Student: The target is a HIT domain-containing protein from Bacillales: MSNCPFCHPHLDPSQRIIAENDTCYFLMHDREQDVLVGSGVIVPKQHRATTFELTPTEWSDTYTLLHDAKSFLEETYGPDGYTLGWNVGTASNQTVPHAHLHIIPRYADGPHAGKGLRHWLKRPE

The starting design is an antibody Fv: VH: EVQLEESGPELVKPGASVKISCKASGYTSITFQINWLRQKPGQGLEWIGWVENKDSFYNEKFKDKATLTADTSSSIVYMHLSSLTSDDNAVYFCTRDEIGIYKNYWGEGTLLTVSS VL: DILMTQTPLSLPVSLGDQASISCRSSQSLLDDGGTSRLEWYLQKPGQSPTLLIYKASNRASGVPDRFSGSGSGTDFTLKISRVEAEDLGVYYCFQNKQYPLTFGAGTKLEVK

Structure prediction before any mutation:
């Protein structure tokens, strides 16, 4: 997919490859750092539309790379926790049709500390 | 503090090859992108390419001239320049750009002189 | 390739004067988030370049507030409100919007 930002991350100077293994990249985009300090994604190198299309090898590599990402983020930013998640499908607001696991460091002094995924999904508005 | 130490000046014959190194030191235990640039005498700056972990990416102008590699265990990156001519006379800089920190570190430059 | 055109190429000033340097790109430097991917560098004589401004208008750490960057899209300006001796050298604009990464030809700031 020539327009997919996760198939060819090296074509965007603002998209950094922080770590990788055989089948996956850990990416951080410079624009995201303005609001979500330390946030990034783990993506398969092969174009898979959703997380449900990942192969067992890609799942295993995602697991391994997530631990590498955690180590990098602890050393660089010192987060107090993480929000991890996949948005799958339009109803979940998946805007890039290439599977990506969000890794969002959380900080005890952050503006939304203590408010997790269920808080935001349970809001009446 | 992060420092980038480049290898020393090179004087070589036309047709030879050279390998320039850039060693990162200081607080550098995290993977990072190293960019290479050149500056010909009295001229501006040209981007050659970068290396980040096991990936590299090149300016098309330099893809047949330069090869960028990294030794991640020693935090040293290398630029190999081949088939040298006097057109390659320049100072070559390595630079480090860290995402999210907006700090920019430069080596002192490596002067390459190709004697004709 | 994005062509970066700086004007003037030489800018003689008296110390204490205001200086203004223009950079124009052949294509928009706006990324998808509305940020202009434009940087300014100063190369003092005999030294490596140093970063002054990133994202068109943000001063890098340690850069005095007499330096300011402005502009968006294709037209950018670096201003020095009161030139000091340590500001002399060659100023480059640089784009990191798309590959290949490219610099302007430079503007030499010198005492007249």
């Amino acid at each position: 997919m020539s327009n997919c930002p996760f198939c060819h991350p090296h074509l965007d100077p603002s998209q950094r490859i922080i770590a990788e293994n055989d089948t996956c990249y850990f990416l951080m985009h410079d624009r995201e750092q303005d609001v979500l300090v330390g946030s990034g994604v783990i993506v398969p190198k092969q174009h898979r539309a959703t997380t449900f299309e990942l192969t067992p090898t890609e799942w295993s590599d995602t697991y391994t790379l997530l631990h590498d990402a955690k180590s990098f983020l602890e050393e660089t930013y010192g987060p107090d926790g993480y929000t991890l998640g996949w948005n799958v499908g339009t109803a979940s607001n998946q805007t890039v049709p290439h599977a990506h696991l969000h890794i969002i460091p959380r900080y005890a002094d952050g503006p939304h500390a203590g408010k997790g995924l269920r808080h935001w999904l349970k809001r009446p508005e | 503090e992060v420092q980038l130490e480049e290898s020393g000046p090179e004087l070589v014959k036309p047709g030879a090859s050279v390998k320039i190194s850039c060693k990162a030191s200081g607080y550098t235990s995290i993977t990072f992108q190293i960019n290479w640039l050149r500056q010909k005498p009295g001229q501006g700056l040209e981007w050659i390419g970068w290396v980040e972990n096991k990936d590299s990416f090149y300016n098309e102008k330099f893809k047949d001239k330069a090869t960028l590699t990294a030794d991640t265990s020693s935090s040293i990156v290398y630029m190999h320049l081949s088939s040298l001519t006097s057109d390659d006379n320049a100072v070559y800089f390595c630079t480090r750009d860290e995402i999210g920190i907006y700090k920019n570190y430069w080596g002192e430059g490596t002067l390459l002189t190709v004697s004709s | 390739d994005i062509l970066m055109t700086q004007t003037p190429l030489s800018l003689p000033v008296s110390l204490g004067d205001q200086a203004s340097i223009s950079c124009r790109s052949s294509q928009s430097l706006l990324d998808d988030g509305g940020t202009s991917r434009l940087e300014w560098y100063l190369q003092k004589p005999g030294q490596s370049p140093t970063l002054l401004i990133y994202k068109a208008s943000n001063r890098a750490s340690g850069v005095p507030d007499r330096f300011s960057g402005s502009g968006s899209g294709t037209d950018f300006t670096l201003k020095i409100s009161r030139v000091e001796a340590e500001d002399l050298g060659v100023y480059y604009c640089f784009q990191n919007k798309q590959y290949p990464l490219t610099f302007g030809a430079g503007t030499k700031l010198e005492v007249k």

How does it sit?

Tutor: All structures and binding outcomes here are computed, with no experiment behind them. Numbering is sequential along each chain, and residues without a VH or VL label are the target's.

VH Asp97 pairs with Arg16, while VH Ile99 lies against Arg16, Met28 and Asp30. VL Arg37 and VL Lys55 form salt bridges to an acidic patch, Asp30 and Asp34. The binder's aromatic side chains cover His10, Leu11 and Pro13, and VH Ile30 rests on Phe72 and Glu75.

Student: VH I30Y and D97E with VL K97Y and Y99K: keep or toss?

Tutor: Toss; predicted binding is far worse. No reliable pose emerges, so the new contacts are unknown. The substitutions may disturb the Arg16 salt bridge and the packing on Phe72, Leu11 and Pro13, but none can be singled out.

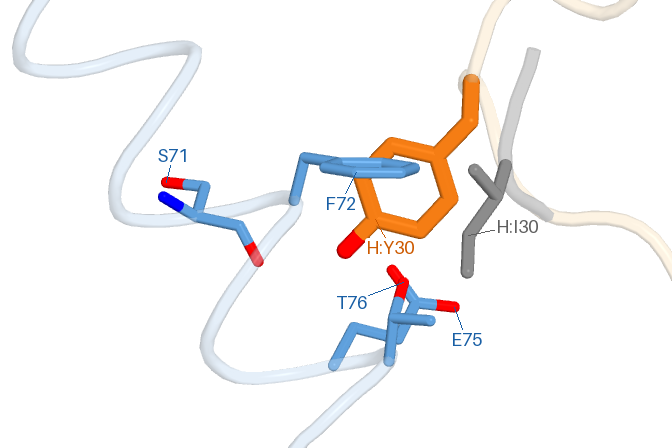
VH I30Y, overlaid on the earlier pose near Phe72 and Glu75, with the old side chain gray, the new one orange and target residues blue. These views use one predicted model apiece and draw its polar contacts as dashes; the text counts only contacts that most of the models share.

Student: Where does VH F32S with D55T belong: stronger binder, weaker binder or no change?

Tutor: Stronger, by prediction, making it the best design so far. VH Asp55 sits near the like-charged Glu20, whereas threonine hydrogen-bonds to it and contacts Ile17, plausibly turning repulsion into attraction. VH Ser32 only grazes Phe72, while the phenylalanine it replaces has no steady contact.

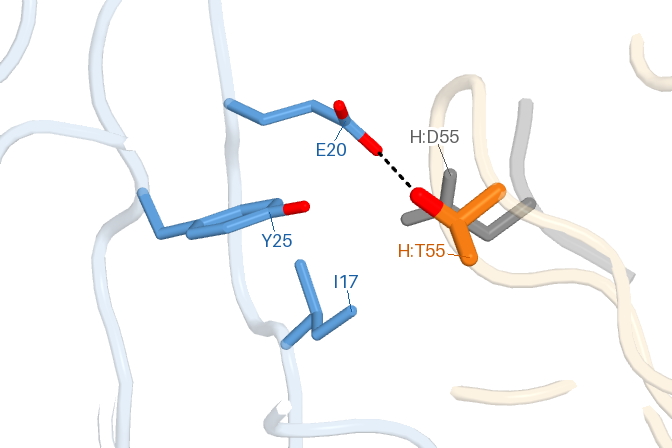
VH D55T beside Ile17, Glu20 and Tyr25.

Student: Hypothetically, would adding VH S29M, F57S and I99E with VL K97I leave this Fv worse at binding the target, or better?

Tutor: Far worse in the prediction, with no dependable pose. The variant removes the ring covering His10 and Leu11 and puts a carboxylate where VH Ile99 meets Met28 and Asp30. Either could be costly.

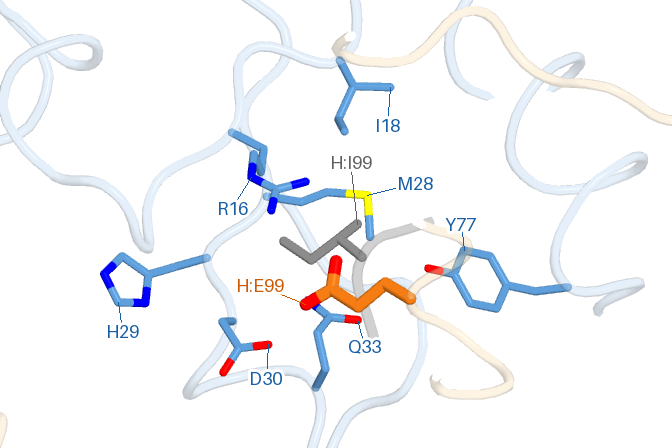
VH I99E, overlaid on the earlier pose near Arg16, Met28 and Asp30.

Student: If VL K97Y alone were made, would binding suffer?

Tutor: Yes, it is predicted to suffer. Lysine and tyrosine both merely brush Pro13, so the contacts don't explain the loss.

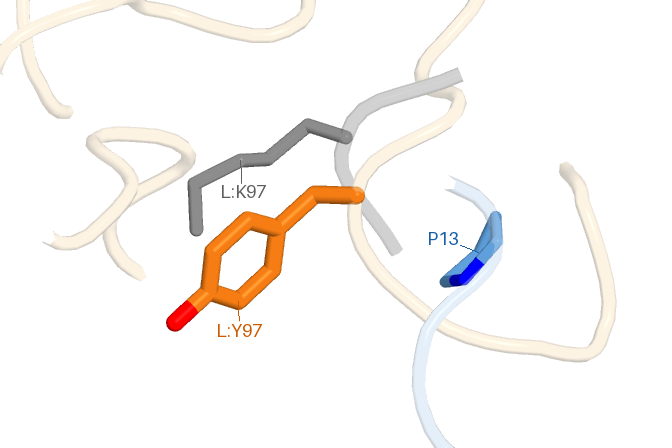
VL K97Y beside Pro13.

Student: Keep or toss VH T31I?

Tutor: Keep; computed binding improves. Threonine's hydrogen bond to the Ile18 backbone goes, and isoleucine hardly touches that residue. However, VH Ile30 gains packing on Ala19 and Asp68, and VH Ser32 on Ile18. The loop may settle well enough to outweigh the loss of that hydrogen bond and others nearby.

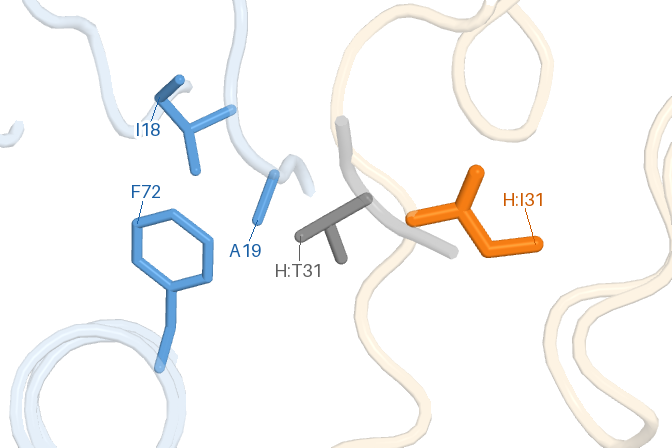
VH T31I near Ile18, Ala19 and Phe72.

Student: How would you sort VL R37E: stronger, weaker or unchanged?

Tutor: Far weaker, as modelled, and no trustworthy pose remains. Arginine hydrogen-bonds to Ser14 and pairs with Asp30, whereas glutamate would probably repel Asp30.

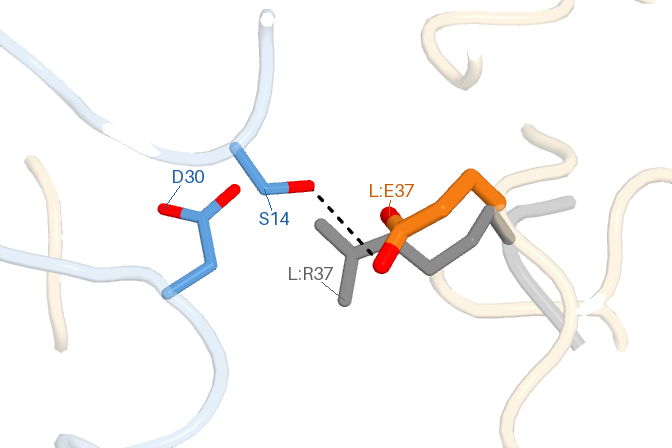
VL R37E beside Ser14 and Asp30.

Student: Would VH I30L with VL D31A, G33W and R37S give a worse binder or a better one?

Tutor: Neither; predicted binding is about unchanged, so the variant isn't adopted. VL Ser37 loses arginine's bonds to Ser14 and Asp30, and VH Leu30 loses Ile18 and Phe72. VL Trp33 adds packing against Ser14, His29 and Arg31, which may compensate.

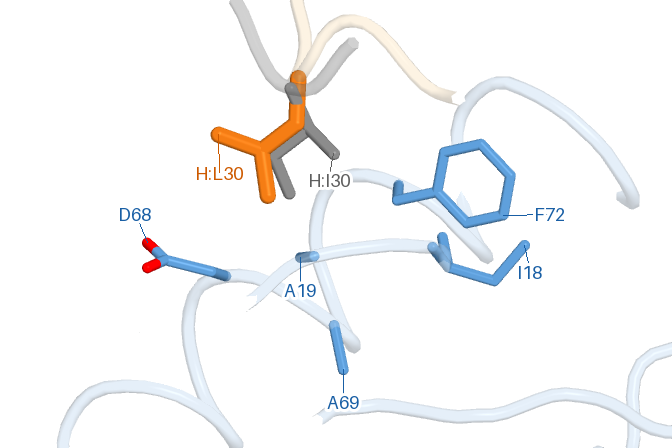
VH I30L near Ile18, Ala19, Asp68 and Phe72.

Student: Would binding suffer with VH E52A and I101L plus VL D32S and K97L?

Tutor: No, it is expected to improve, and all four carry forward. VH Ala52 keeps the Ile17 contact and, though it touches less, removes another negative charge beside Glu20. VL Ser32 gains a hydrogen bond to Arg31, VH Leu101 still lies on Tyr77, and VL Leu97 still only skims Pro13. Charge relief is plausible but not isolated.

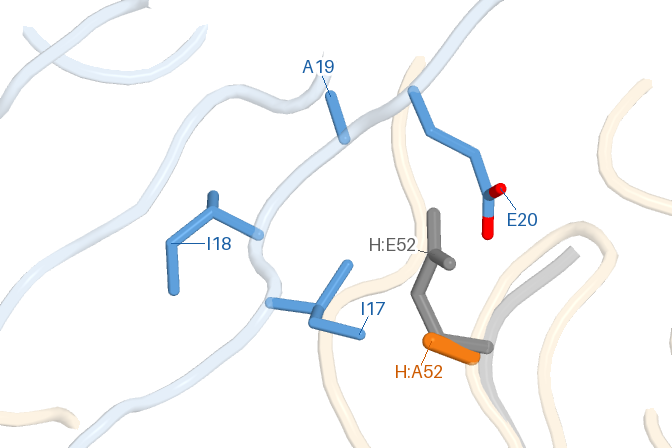
VH E52A beside Ile17, Ile18, Ala19 and Glu20.

Student: VH R96V with VL G33H, R37Y and K55Q: keep or toss?

Tutor: Toss; modelled binding worsens. The salt bridges from VL Arg37 to Asp30 and VL Lys55 to Asp34 both disappear. VL His33 hydrogen-bonds to Arg31, apparently too little to compensate, and VH Val96 loses only a faint Phe72 contact.

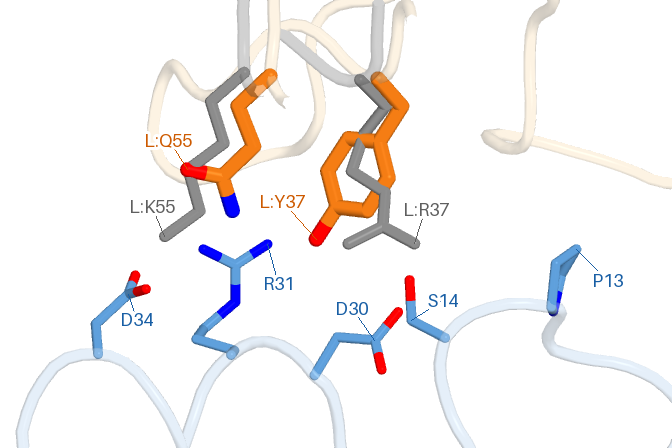
VL R37Y and K55Q near Ser14, Asp30, Arg31 and Asp34.

Student: Stronger, weaker or unchanged for VH N53W and I99K with VL D31N and R37N?

Tutor: Weaker, by prediction. VH Lys99 gives up isoleucine's packing on Met28 and Gln33 and brings positive charge beside Arg16, while VL Asn37 loses the Asp30 salt bridge. VH Trp53 lies against Glu20 and Asn21, but the losses seem to dominate.

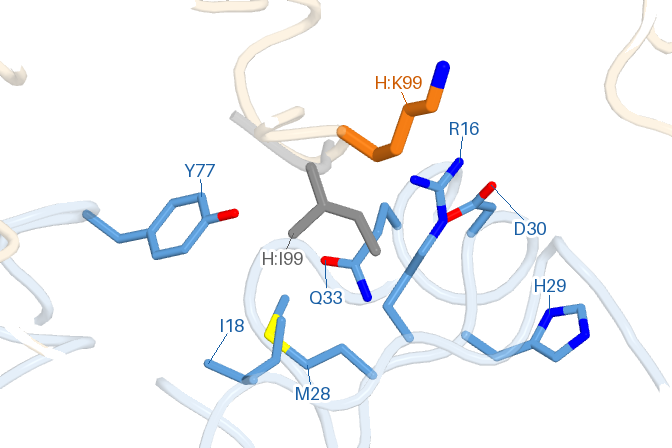
VH I99K near Arg16, Met28, Asp30 and Gln33.

Student: Suppose the Fv carried VH Y102E with VL R37Y. Would it be worse at binding the target, or better?

Tutor: Worse, as computed. VH Tyr102 hydrogen-bonds to Asp34, while glutamate finds no lasting partner, and VL Tyr37 only grazes Ser14, Asp30 and Arg31. Both substitutions make the binder more negative opposite an acidic patch, a likely mismatch.

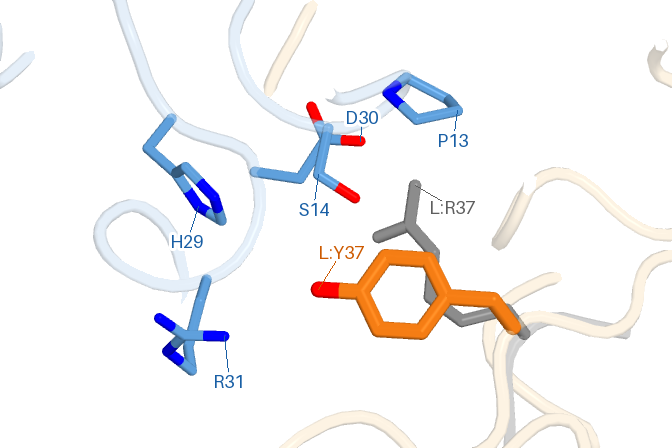
VL R37Y near Ser14, Asp30 and Arg31.

Student: If VH N53A and Y102R were made, would binding suffer?

Tutor: No, predicted binding improves, giving a new best design so far. VH Arg102 replaces tyrosine's hydrogen bond to Asp34 with salt bridges to Asp30 and Asp34, and also bonds to the Asp30 backbone. VH Ala53 holds Glu20 through its own backbone, and VH Ser32 and VH Gln33 gain hydrogen bonds to the Ile18 and Ile17 backbones. Charge pairing probably helps, though the two substitutions aren't separated.

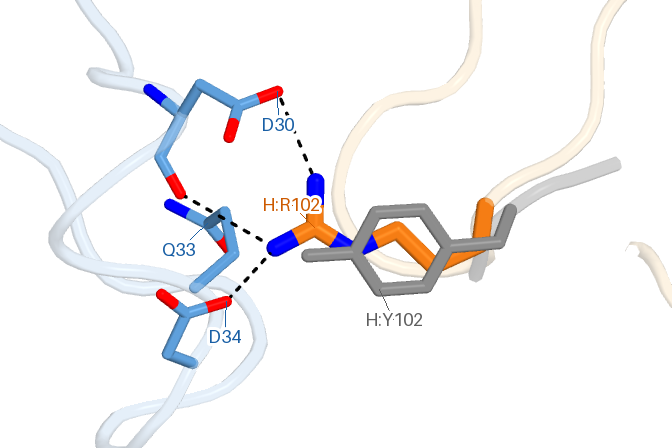
VH Y102R beside Asp30, Gln33 and Asp34.

Student: Keep or toss VH W50V with VL D31E?

Tutor: Toss; binding is predicted to weaken. VH Trp50 spans His10 and Ile17, and the smaller valine reaches neither. VL Glu31 gains a salt bridge to Arg31, which seemingly cannot repay the lost packing and nearby backbone hydrogen bonds.

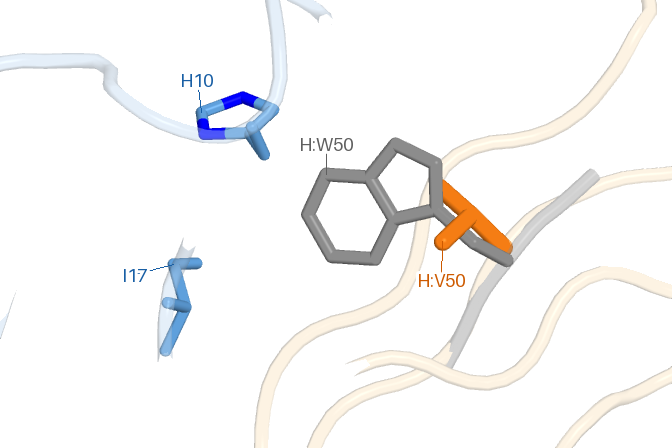
VH W50V beside His10 and Ile17.

Student: Which bin takes VH I30R and S32G with VL D31T and Y99F: stronger, weaker or unchanged?

Tutor: Weaker, in the model. VH Arg30 pairs with Glu75 but leaves Ala19 and Asp68, and VH Gly32 loses serine's hydrogen bond and packing at Ile18. VL Phe99 keeps tyrosine's contacts, so the VH substitutions look the likelier cause.

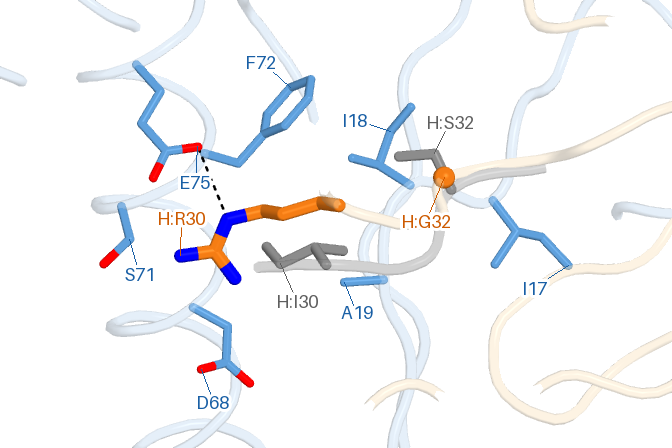
VH I30R and S32G near Ile18, Ala19, Asp68, Phe72 and Glu75.

Student: Would VH S32T with VL Q98P weaken the hold on the target or strengthen it?

Tutor: Neither; predicted binding is about the same, so the best design so far stays. VH Thr32 trades the Ile18 hydrogen bond for contact with Phe72, perhaps an even exchange. VL Pro98, like glutamine, scarcely meets Pro13.

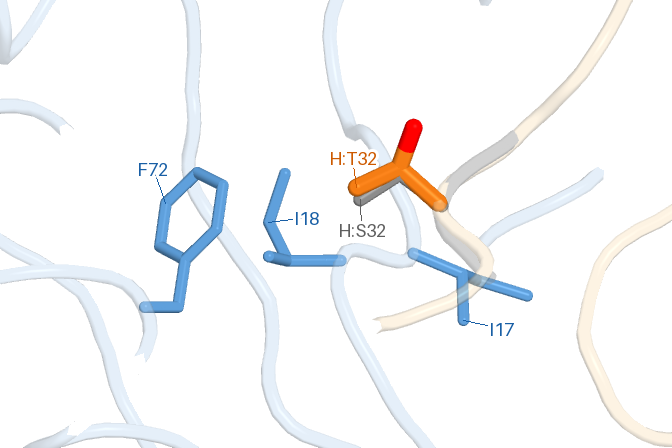
VH S32T near Ile17, Ile18 and Phe72.

Student: Which design is best overall?

Tutor: The one carrying VH T31I, F32S, E52A, N53A, D55T, I101L and Y102R with VL D32S and K97L. Its predicted binding is far better than the start's, and its interface is modelled with confidence.

Its sequence is: VH: EVQLEESGPELVKPGASVKISCKASGYTSIISQINWLRQKPGQGLEWIGWVAAKTSFYNEKFKDKATLTADTSSSIVYMHLSSLTSDDNAVYFCTRDEIGLRKNYWGEGTLLTVSS VL: DILMTQTPLSLPVSLGDQASISCRSSQSLLDSGGTSRLEWYLQKPGQSPTLLIYKASNRASGVPDRFSGSGSGTDFTLKISRVEAEDLGVYYCFQNLQYPLTFGAGTKLEVK

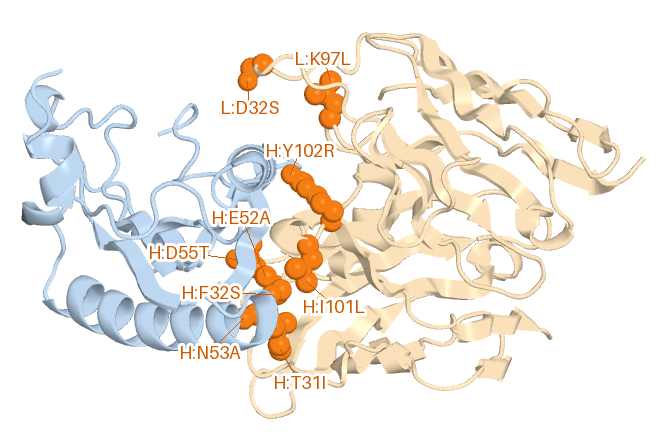
The final complex, with the target pale blue, the binder pale orange and side chains that differ from the start as orange spheres.

Student: What does this target want from a binder?

Tutor: The predictions favor positive charge facing Asp30 and Asp34, supplied by VH Arg102, VL Arg37 and VL Lys55, with VH Asp97 answering Arg16. Along the strand from Ile17 to Glu20, they favor small, uncharged side chains at VH 32, 52, 53 and 55, together with backbone hydrogen bonds. Hydrophobic side chains suit VH 30 and 99, and aromatic rings at VH 50, VH 57 and VL 99 cover His10, Leu11 and Pro13.

They disfavor acidic residues facing Glu20 or the acidic patch, either charge at VH 99, and loss of those rings. Most of these preferences are inferred from combined substitutions; the clearest isolated warning is against glutamate at VL 37.